Client: What is the starting design, and how does it sit on its target?

Consultant: It is a nanobody against a bacterial PemK/MazF family toxin from a type II toxin-antitoxin system. All structures and effects on binding here are computed by a model, not measured.

Client: The target sequence is MTRPGLCSRTRPLLKTGTAKRMPSTTTGGTSMAYRRGDVVLLPFPFTDLSGVKTRPAVVVSVTGYEVSTGNIIVAQITGRMHATTTDHPLTDWQGAGLLKPSVVRAKLATLSPSLVQYKTGSLSSADLAGVDQCLRLALSL

The starting nanobody, numbered sequentially along its chain, is QVQLVESGGGLVQAGGSLRLSCAASGFTISNGNAYWYRQAPGKEREWVAAIMIPLGPTEYADSVKGRFTISRDNAKNTVYLQMNSLKPEDTAVYYCYVRTSNDYWGQGTQVTVSA

Predicted starting complex, target first:
């Protein structure tokens, strides 16, 4: 320690050389763990069986939950804009890889990460904080 | 070197059509999302259309749905906006925006729709 007041200055380069998370074309059995704020697309069949409708959602579970349970918890993302205290309108929806102005709802689901068809991106820290506030309100936490 | 250039704007009568092009050079669009925005005088820039280039899904603002079509040609490294049934309310500067690992904005092209 050559100077008073210096914190540890180690510079692990693993962060830059290792993808923090692979783009999700996951083929099952992969040990990849989703992080809170990851935005994913999930396939849903149309009721008339003419095709599959891809729907966006944000991962709100911690990676430890996925590691221990094999599941993720997601909150629905929708393009229906309205102002409620439990909905969070995304400020940077393009940065999250979404195609239109979008809102995160406290509509939660627990599901297998094997259902994830594609990871579009991640929420900004500000948007994730907004989602956290909305979830605390919706769940009385 | 790295640039995103819109073309195809101009003056057209109401009910007419225009096709905007957005050509990328210095980077490849095929792994990104592309967006069209427009800004009318005295108004904020508004989103118009989007495409997820690798997968193909598209989205449109309600004001243009059914009249505008976004598409891409990966071989030409170009995004398009086909604008049909144009209205005076569509008059604006149209901007192309492509998001890959980086953000790229075009300089804009003027579209003017006369009554």
């Amino acid at each position: 320690m050559t100077r008073p007041g210096l914190c540890s200055r180690t510079r692990p380069l693993l962060k830059t050389g290792t993808a923090k998370r692979m783009p999700s074309t996951t083929t099952g059995g992969t040990s990849m763990a989703y992080r809170r704020g990851d935005v994913v697309l999930l396939p849903f069949p149309f009721t008339d069986l003419s095709g599959v409708k891809t729907r966006p959602a944000v991962v709100v579970s911690v990676t430890g939950y996925e590691v221990s349970t094999g599941n993720i918890i997601v909150a629905q993302i929708t393009g229906r804009m309205h102002a409620t205290t439990t909905d969070h309108p995304l400020t940077d929806w393009q940065g999250a890889g979404l195609l239109k102005p979008s809102v995160v709802r406290a509509k939660l689901a627990t599901l297998s990460p094997s259902l994830v068809q594609y990871k579009t991106g991640s929420l900004s820290s500000a948007d994730l904080a907004g989602v956290d506030q909305c979830l605390r309100l919706a769940l009385s936490l | 070197q790295v640039q995103l250039v819109e073309s195809g704007g101009g003056l057209v009568q109401a009910g007419g059509s225009l096709r905007l092009s957005c050509a990328a050079s210095g980077f490849t669009i095929s792994n990104g999302n592309a967006y069209w925005y427009r800004q009318a005088p005295g108004k904020e820039r508004e989103w118009v259309a989007a495409i997820m280039i690798p997968l193909g899904p598209t989205e449109y603002a309600d004001s243009v749905k059914g009249r505008f079509t976004i598409s891409r040609d990966n071989a030409k490294n170009t995004v398009y906006l086909q604008m049909n049934s144009l209205k005076p309310e569509d008059t604006a500067v149209y901007y192309c925006y492509v998001r890959t690992s980086n953000d790229y904005w075009g300089q804009g092209t003027q579209v003017t729709v006369s009554a």

Consultant: The binder gathers around target residues W93 to P101, with N33, Y35, A50, M52 and E59 all touching target L99. From the binder's framework, Y37 hydrogen-bonds to target Q94, and W47 rests on W93, K100 and P101. Each step is compared with the incumbent, the best design so far.

Client: What about M to N at position 52 and P to L at position 57, in CDR2? M52 lies against target L41, L99 and Y118; P57 grazes L99.

Consultant: Predicted affinity is about the same, so the incumbent stays. N52 keeps only L99, and L57 meets target T54. Binder N31 and P54 pick up Y118, perhaps offsetting the losses, which include binder Y97's contact with Q94.

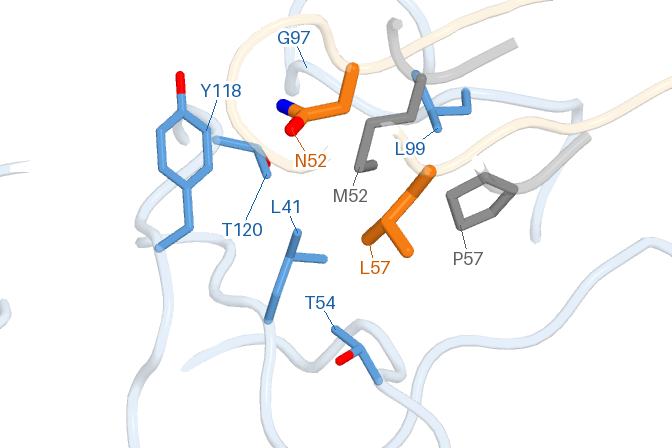
M to N at position 52 and P to L at position 57 near target L41, T54, L99 and Y118, with old side chains gray, new ones orange and target residues blue throughout the close-ups. The close-ups each come from a single predicted structure, whose polar contacts are dashed; the description keeps to bonds found in a majority of the models.

Client: And I to S at position 51 with R to N at position 99? I51 brushes target L99, and binder R99, in CDR3, touches G95.

Consultant: The pair badly underperforms in silico. No reliable pose emerges, so contacts cannot explain it. Isoleucine may support CDR2, or arginine's reach may matter.

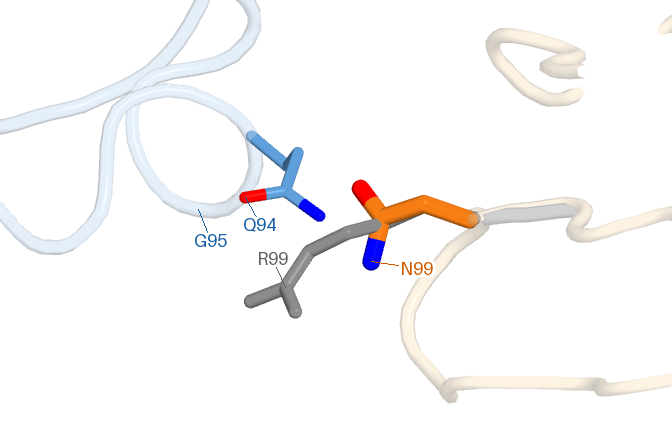
R to N at position 99, beside target Q94 and G95.

Client: How about M to S at position 52, removing that methionine from target L41, L99 and Y118, with D to Q at position 103, which has no lasting contact?

Consultant: This is predicted to bind more tightly and becomes the incumbent. S52 touches just L99, Q103 makes no stable contact, and binder R99 gains a salt bridge to target D92. Less bulk may improve seating, or removing aspartate may free the arginine.

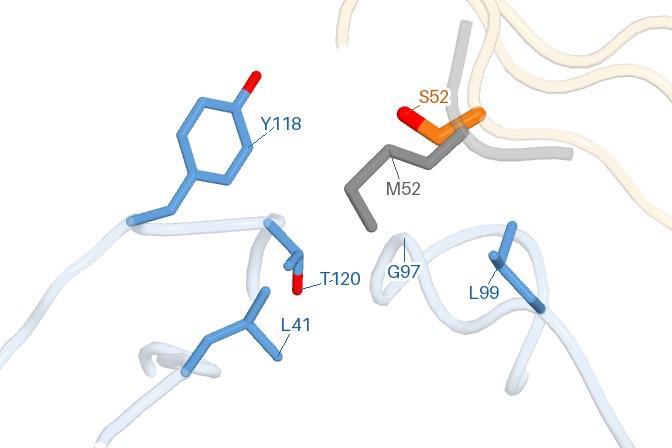
M to S at position 52, near target L41, L99 and Y118.

Client: Suppose we take N to D at position 33 and Y to R at position 97? In CDR1, N33 hydrogen-bonds to target G97's backbone and touches L99; binder Y97 rests on Q94.

Consultant: That is expected to reduce affinity sharply, and the model cannot place the binder with confidence. Either new charge could be costly at a close interface.

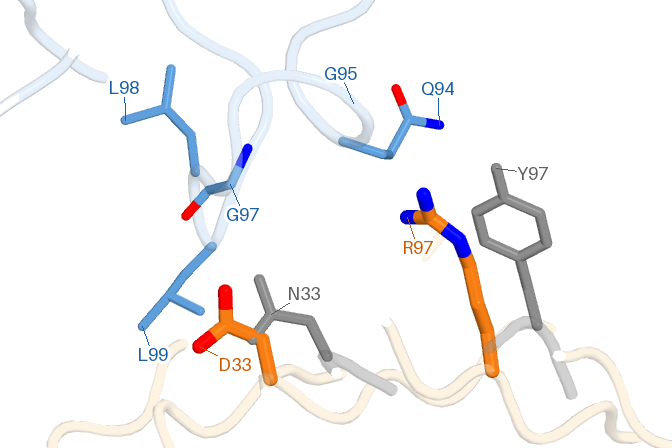
N to D at position 33 and Y to R at position 97, near target Q94, G97 and L99.

Client: What of N to S at position 33 alone, at that same contact with target G97 and L99?

Consultant: By the model, it is far less likely to bind, and no dependable pose remains. Serine can donate a hydrogen bond but may be too short to reach G97.

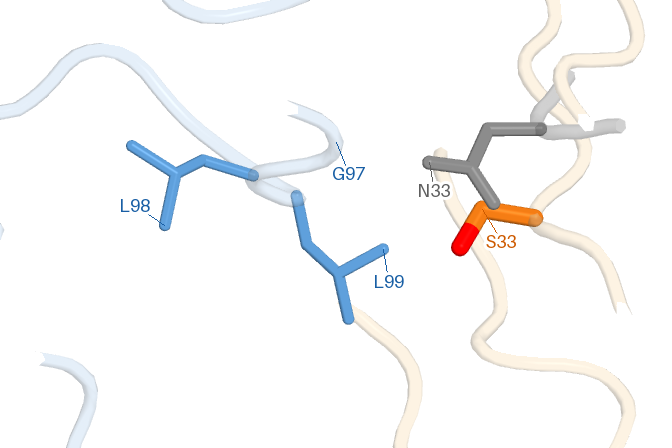
N to S at position 33, beside target G97, L98 and L99.

Client: Consider A to V at position 50 and E to D at position 59. Both old residues touch target L99, and E59 lies along K100, forming a salt bridge.

Consultant: Much weaker binding is predicted, with the pose unresolved. Valine may crowd L99, while aspartate keeps the charge but might lack the reach.

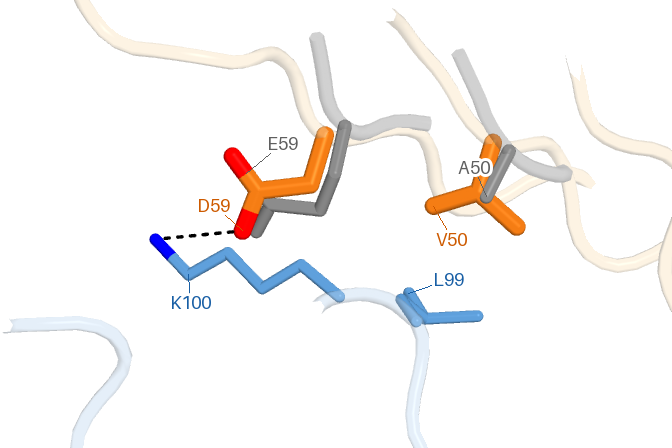
A to V at position 50 and E to D at position 59, by target L99 and K100.

Client: How do Y to W at position 35 and Y to M at position 97 fare? Y35 sits against target W93, Q94 and L99 and hydrogen-bonds to L98's backbone; Y97 touches Q94.

Consultant: They underperform in silico. W35 keeps the packing but bonds to L99's backbone instead, and M97 only skims Q94. The tyrosines probably match these surfaces better.

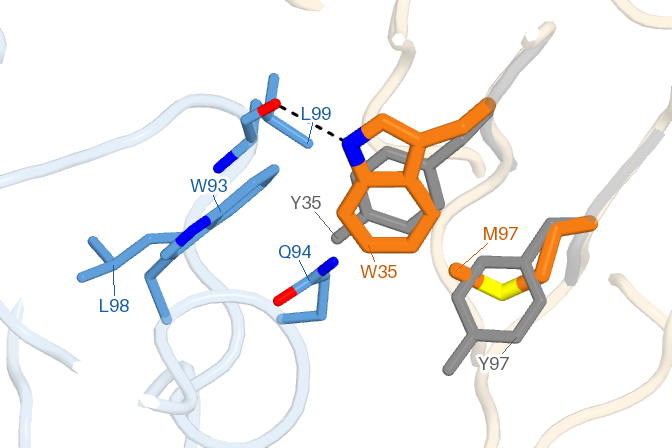
Y to W at position 35 and Y to M at position 97, near target W93, Q94, L98 and L99.

Client: And N to T at position 33 with P to A at position 57? N33 bonds to target G97, and P57 lightly touches L99.

Consultant: These are expected to reduce affinity. T33 loses the hydrogen bond, while A57 still grazes L99. Binder Y35 leaves L99, and R99 trades its D92 salt bridge for contact with G95. Losing the G97 anchor plausibly loosens its surroundings.

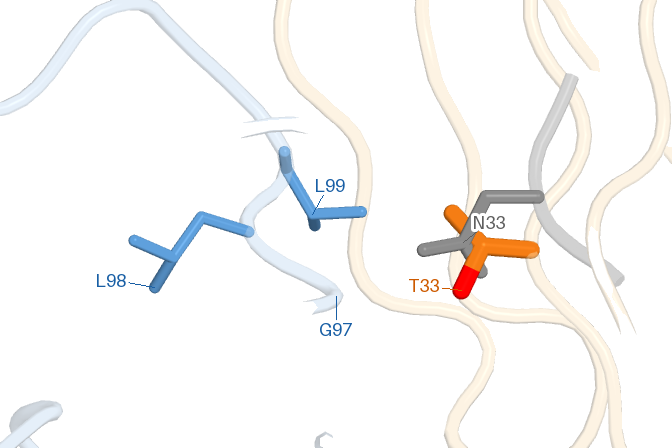
N to T at position 33, beside target G97, L98 and L99.

Client: What happens with L to W at position 55 and E to V at position 59? L55 rests on target Y118, and E59 pairs with K100.

Consultant: The design is predicted to bind far more weakly. W55 finds no consistent contact, and V59 touches L99 and K100 but cannot form a salt bridge. Binder Y37 gains target W93, apparently too little compensation.

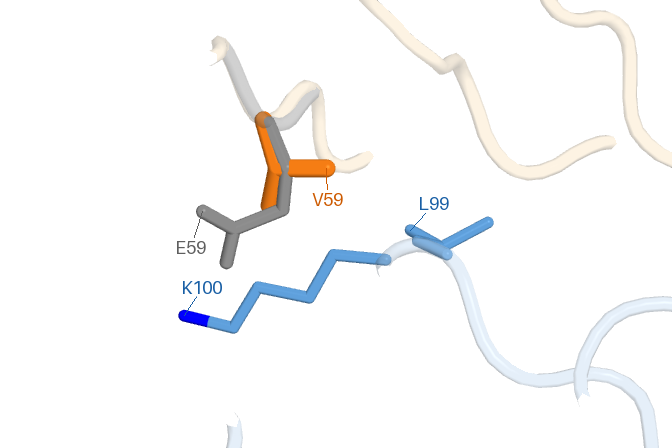
E to V at position 59, by target L99 and K100.

Client: What about E to Y at position 59 and R to N at position 99? E59 pairs with target K100; R99 pairs with D92 and touches Q94.

Consultant: The model makes binding much less likely and offers no trustworthy pose. Neither neutral replacement can form a salt bridge, which may be why.

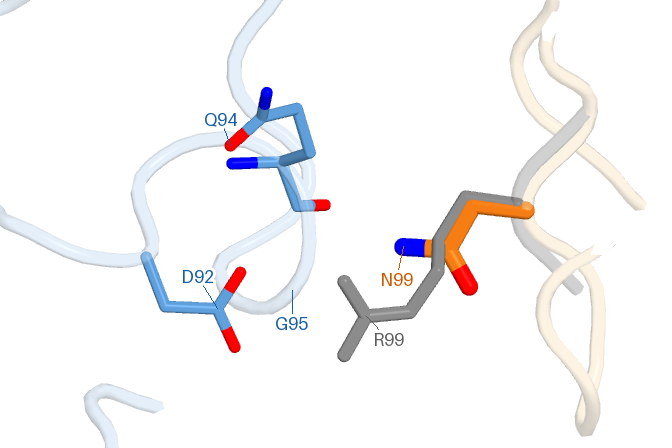
R to N at position 99, near target D92, Q94 and G95.

Client: And P to L at position 57 by itself, where proline grazes target L99?

Consultant: It outperforms in silico and is carried forward. L57 makes only glancing contact with target L41 and L99. A little more hydrophobic cover or a freer backbone could help, though the contacts explain little.

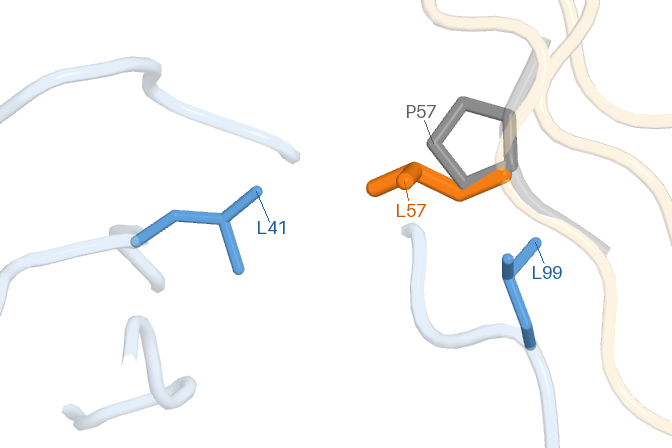
P to L at position 57, near target L41 and L99.

Client: How does N to E at position 33 do, replacing the amide that bonds to target G97?

Consultant: A large drop in affinity is expected, and no convincing pose forms. Glutamate is longer and, when charged, cannot donate a hydrogen bond to a backbone carbonyl.

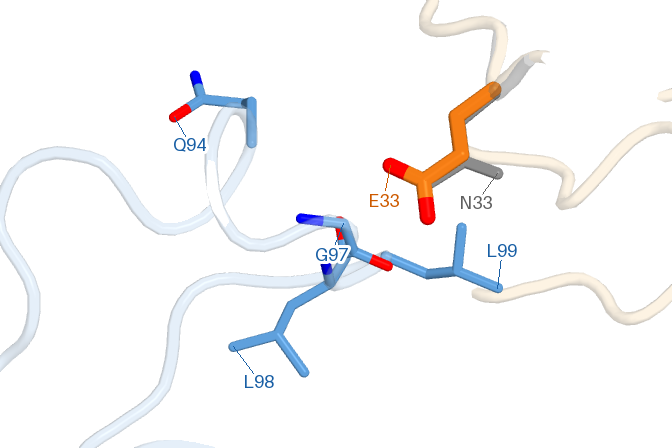
N to E at position 33, near target Q94, G97 and L99.

Client: Then S to I at position 52, where serine touches target L99?

Consultant: It is predicted to bind more weakly. I52 adds target Y118, but binder N33 loses L99, and R99 swaps its D92 salt bridge for a hydrogen bond to Q94's backbone. Extra bulk seems to shift the binder at the expense of better contacts.

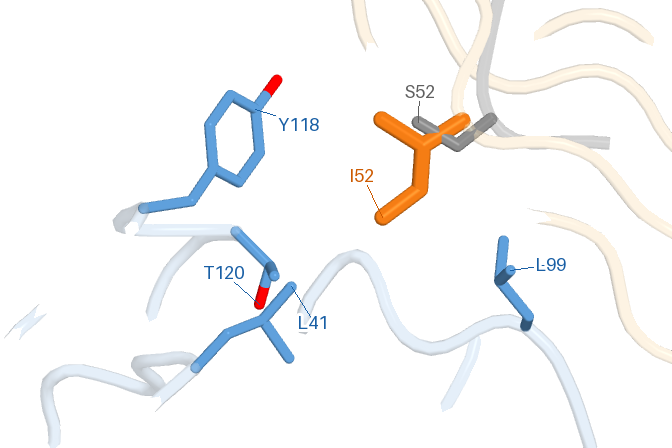
S to I at position 52, near target L41, L99 and Y118.

Client: What of N to G at position 31 and A to G at position 50? N31 has no regular partner, and A50 sits against target L99.

Consultant: Together they are expected to enhance affinity, making a new incumbent. G31 brushes target A19, G50 eases off L99, and binder W47 gains a hydrogen bond to L99's backbone. Removing the methyl may allow a closer approach, though G31 could contribute.

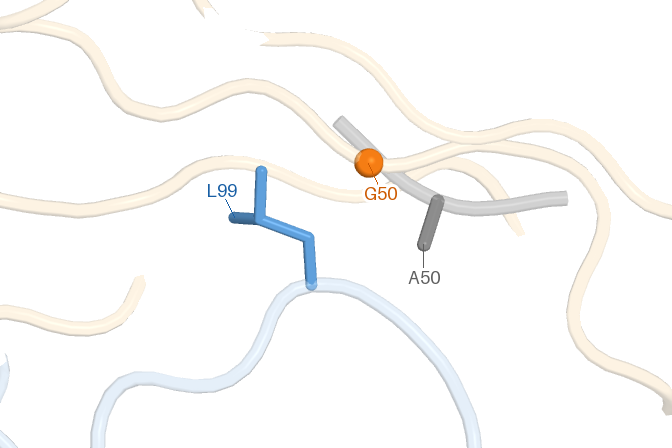
A to G at position 50, beside target L99.

Client: And Y to F at position 35 with Y to R at position 97? Y35 bonds to target L98's backbone, and Y97 leans on Q94.

Consultant: This underperforms heavily in silico. F35 keeps the packing on W93, Q94 and L99 but loses the hydrogen bond; R97 touches and hydrogen-bonds to Q94. The missing hydroxyl is a likely cost, but the added charge may be too.

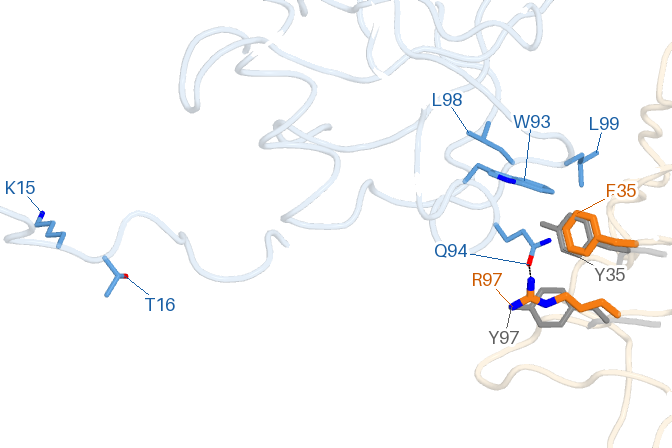
Y to F at position 35 and Y to R at position 97, near target W93, Q94, L98 and L99.

Client: How about Y to R at position 35 and I to Y at position 51? Y35 nestles among target W93, Q94 and L99; I51 skims L99.

Consultant: The variant is far less likely to bind, by the model, and its placement is uncertain. Arginine may bury a charge, or tyrosine may distort CDR2.

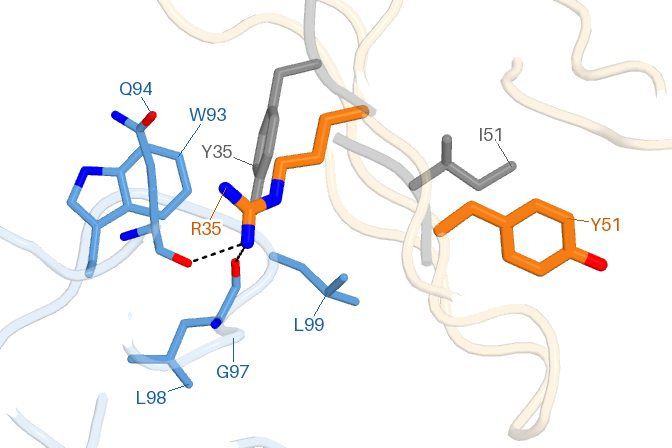
Y to R at position 35 and I to Y at position 51, near target W93, Q94 and L99.

Client: What about G to A at position 50 and R to V at position 99? G50 grazes target L99, while R99 touches K15 and pairs with D92.

Consultant: Weaker binding is predicted. A50 presses on L99 again, binder W47's hydrogen bond disappears, and V99 merely brushes Q94. Either that bond or the lost salt bridge could account for it.

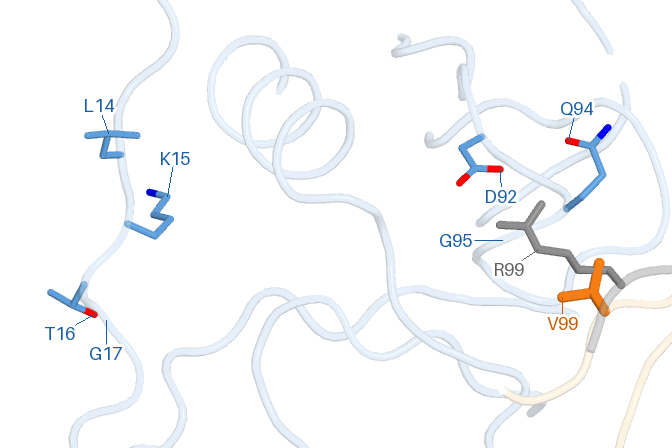
R to V at position 99, near target K15, D92 and Q94.

Client: Which design is best overall?

Consultant: The incumbent with substitutions to G31, G50, S52, L57 and Q103. It has a confidently modelled interface and is predicted to bind far more tightly than the start. Its sequence is QVQLVESGGGLVQAGGSLRLSCAASGFTISGGNAYWYRQAPGKEREWVAGISIPLGLTEYADSVKGRFTISRDNAKNTVYLQMNSLKPEDTAVYYCYVRTSNQYWGQGTQVTVSA

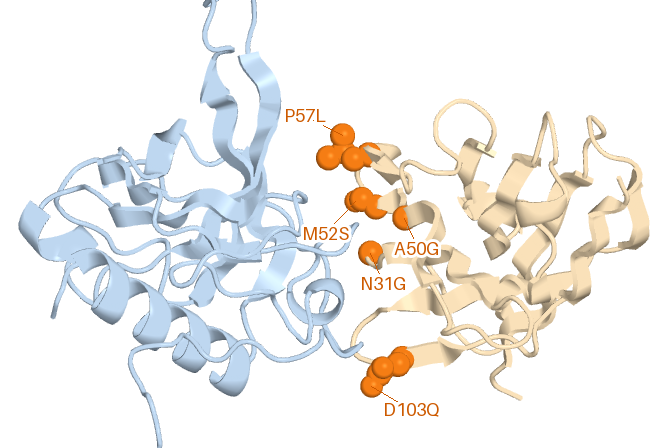
The final complex, with the target pale blue, the binder pale orange and side chains that differ from the start as orange spheres.

Client: So what does this target want?

Consultant: The predictions favor a close fit around target L99, with hydrogen bonds to the backbone there: binder N33 to G97, Y35 to L98 and W47 to L99. They favor small residues at binder positions 50 and 52, and leucine at 57. Around that center, binder E59 and R99 supply long, charged side chains for target K100 and D92, Y37 and Y97 hold Q94, L55 covers Y118, and R99 and Q103 touch K15.

The clearest things to avoid are replacing N33 and putting a bulky, branched residue at position 52. Changes to binder Y35, I51, L55, E59, Y97 or R99 also accompany weaker predicted binding, but only in paired substitutions, so their individual importance is less certain.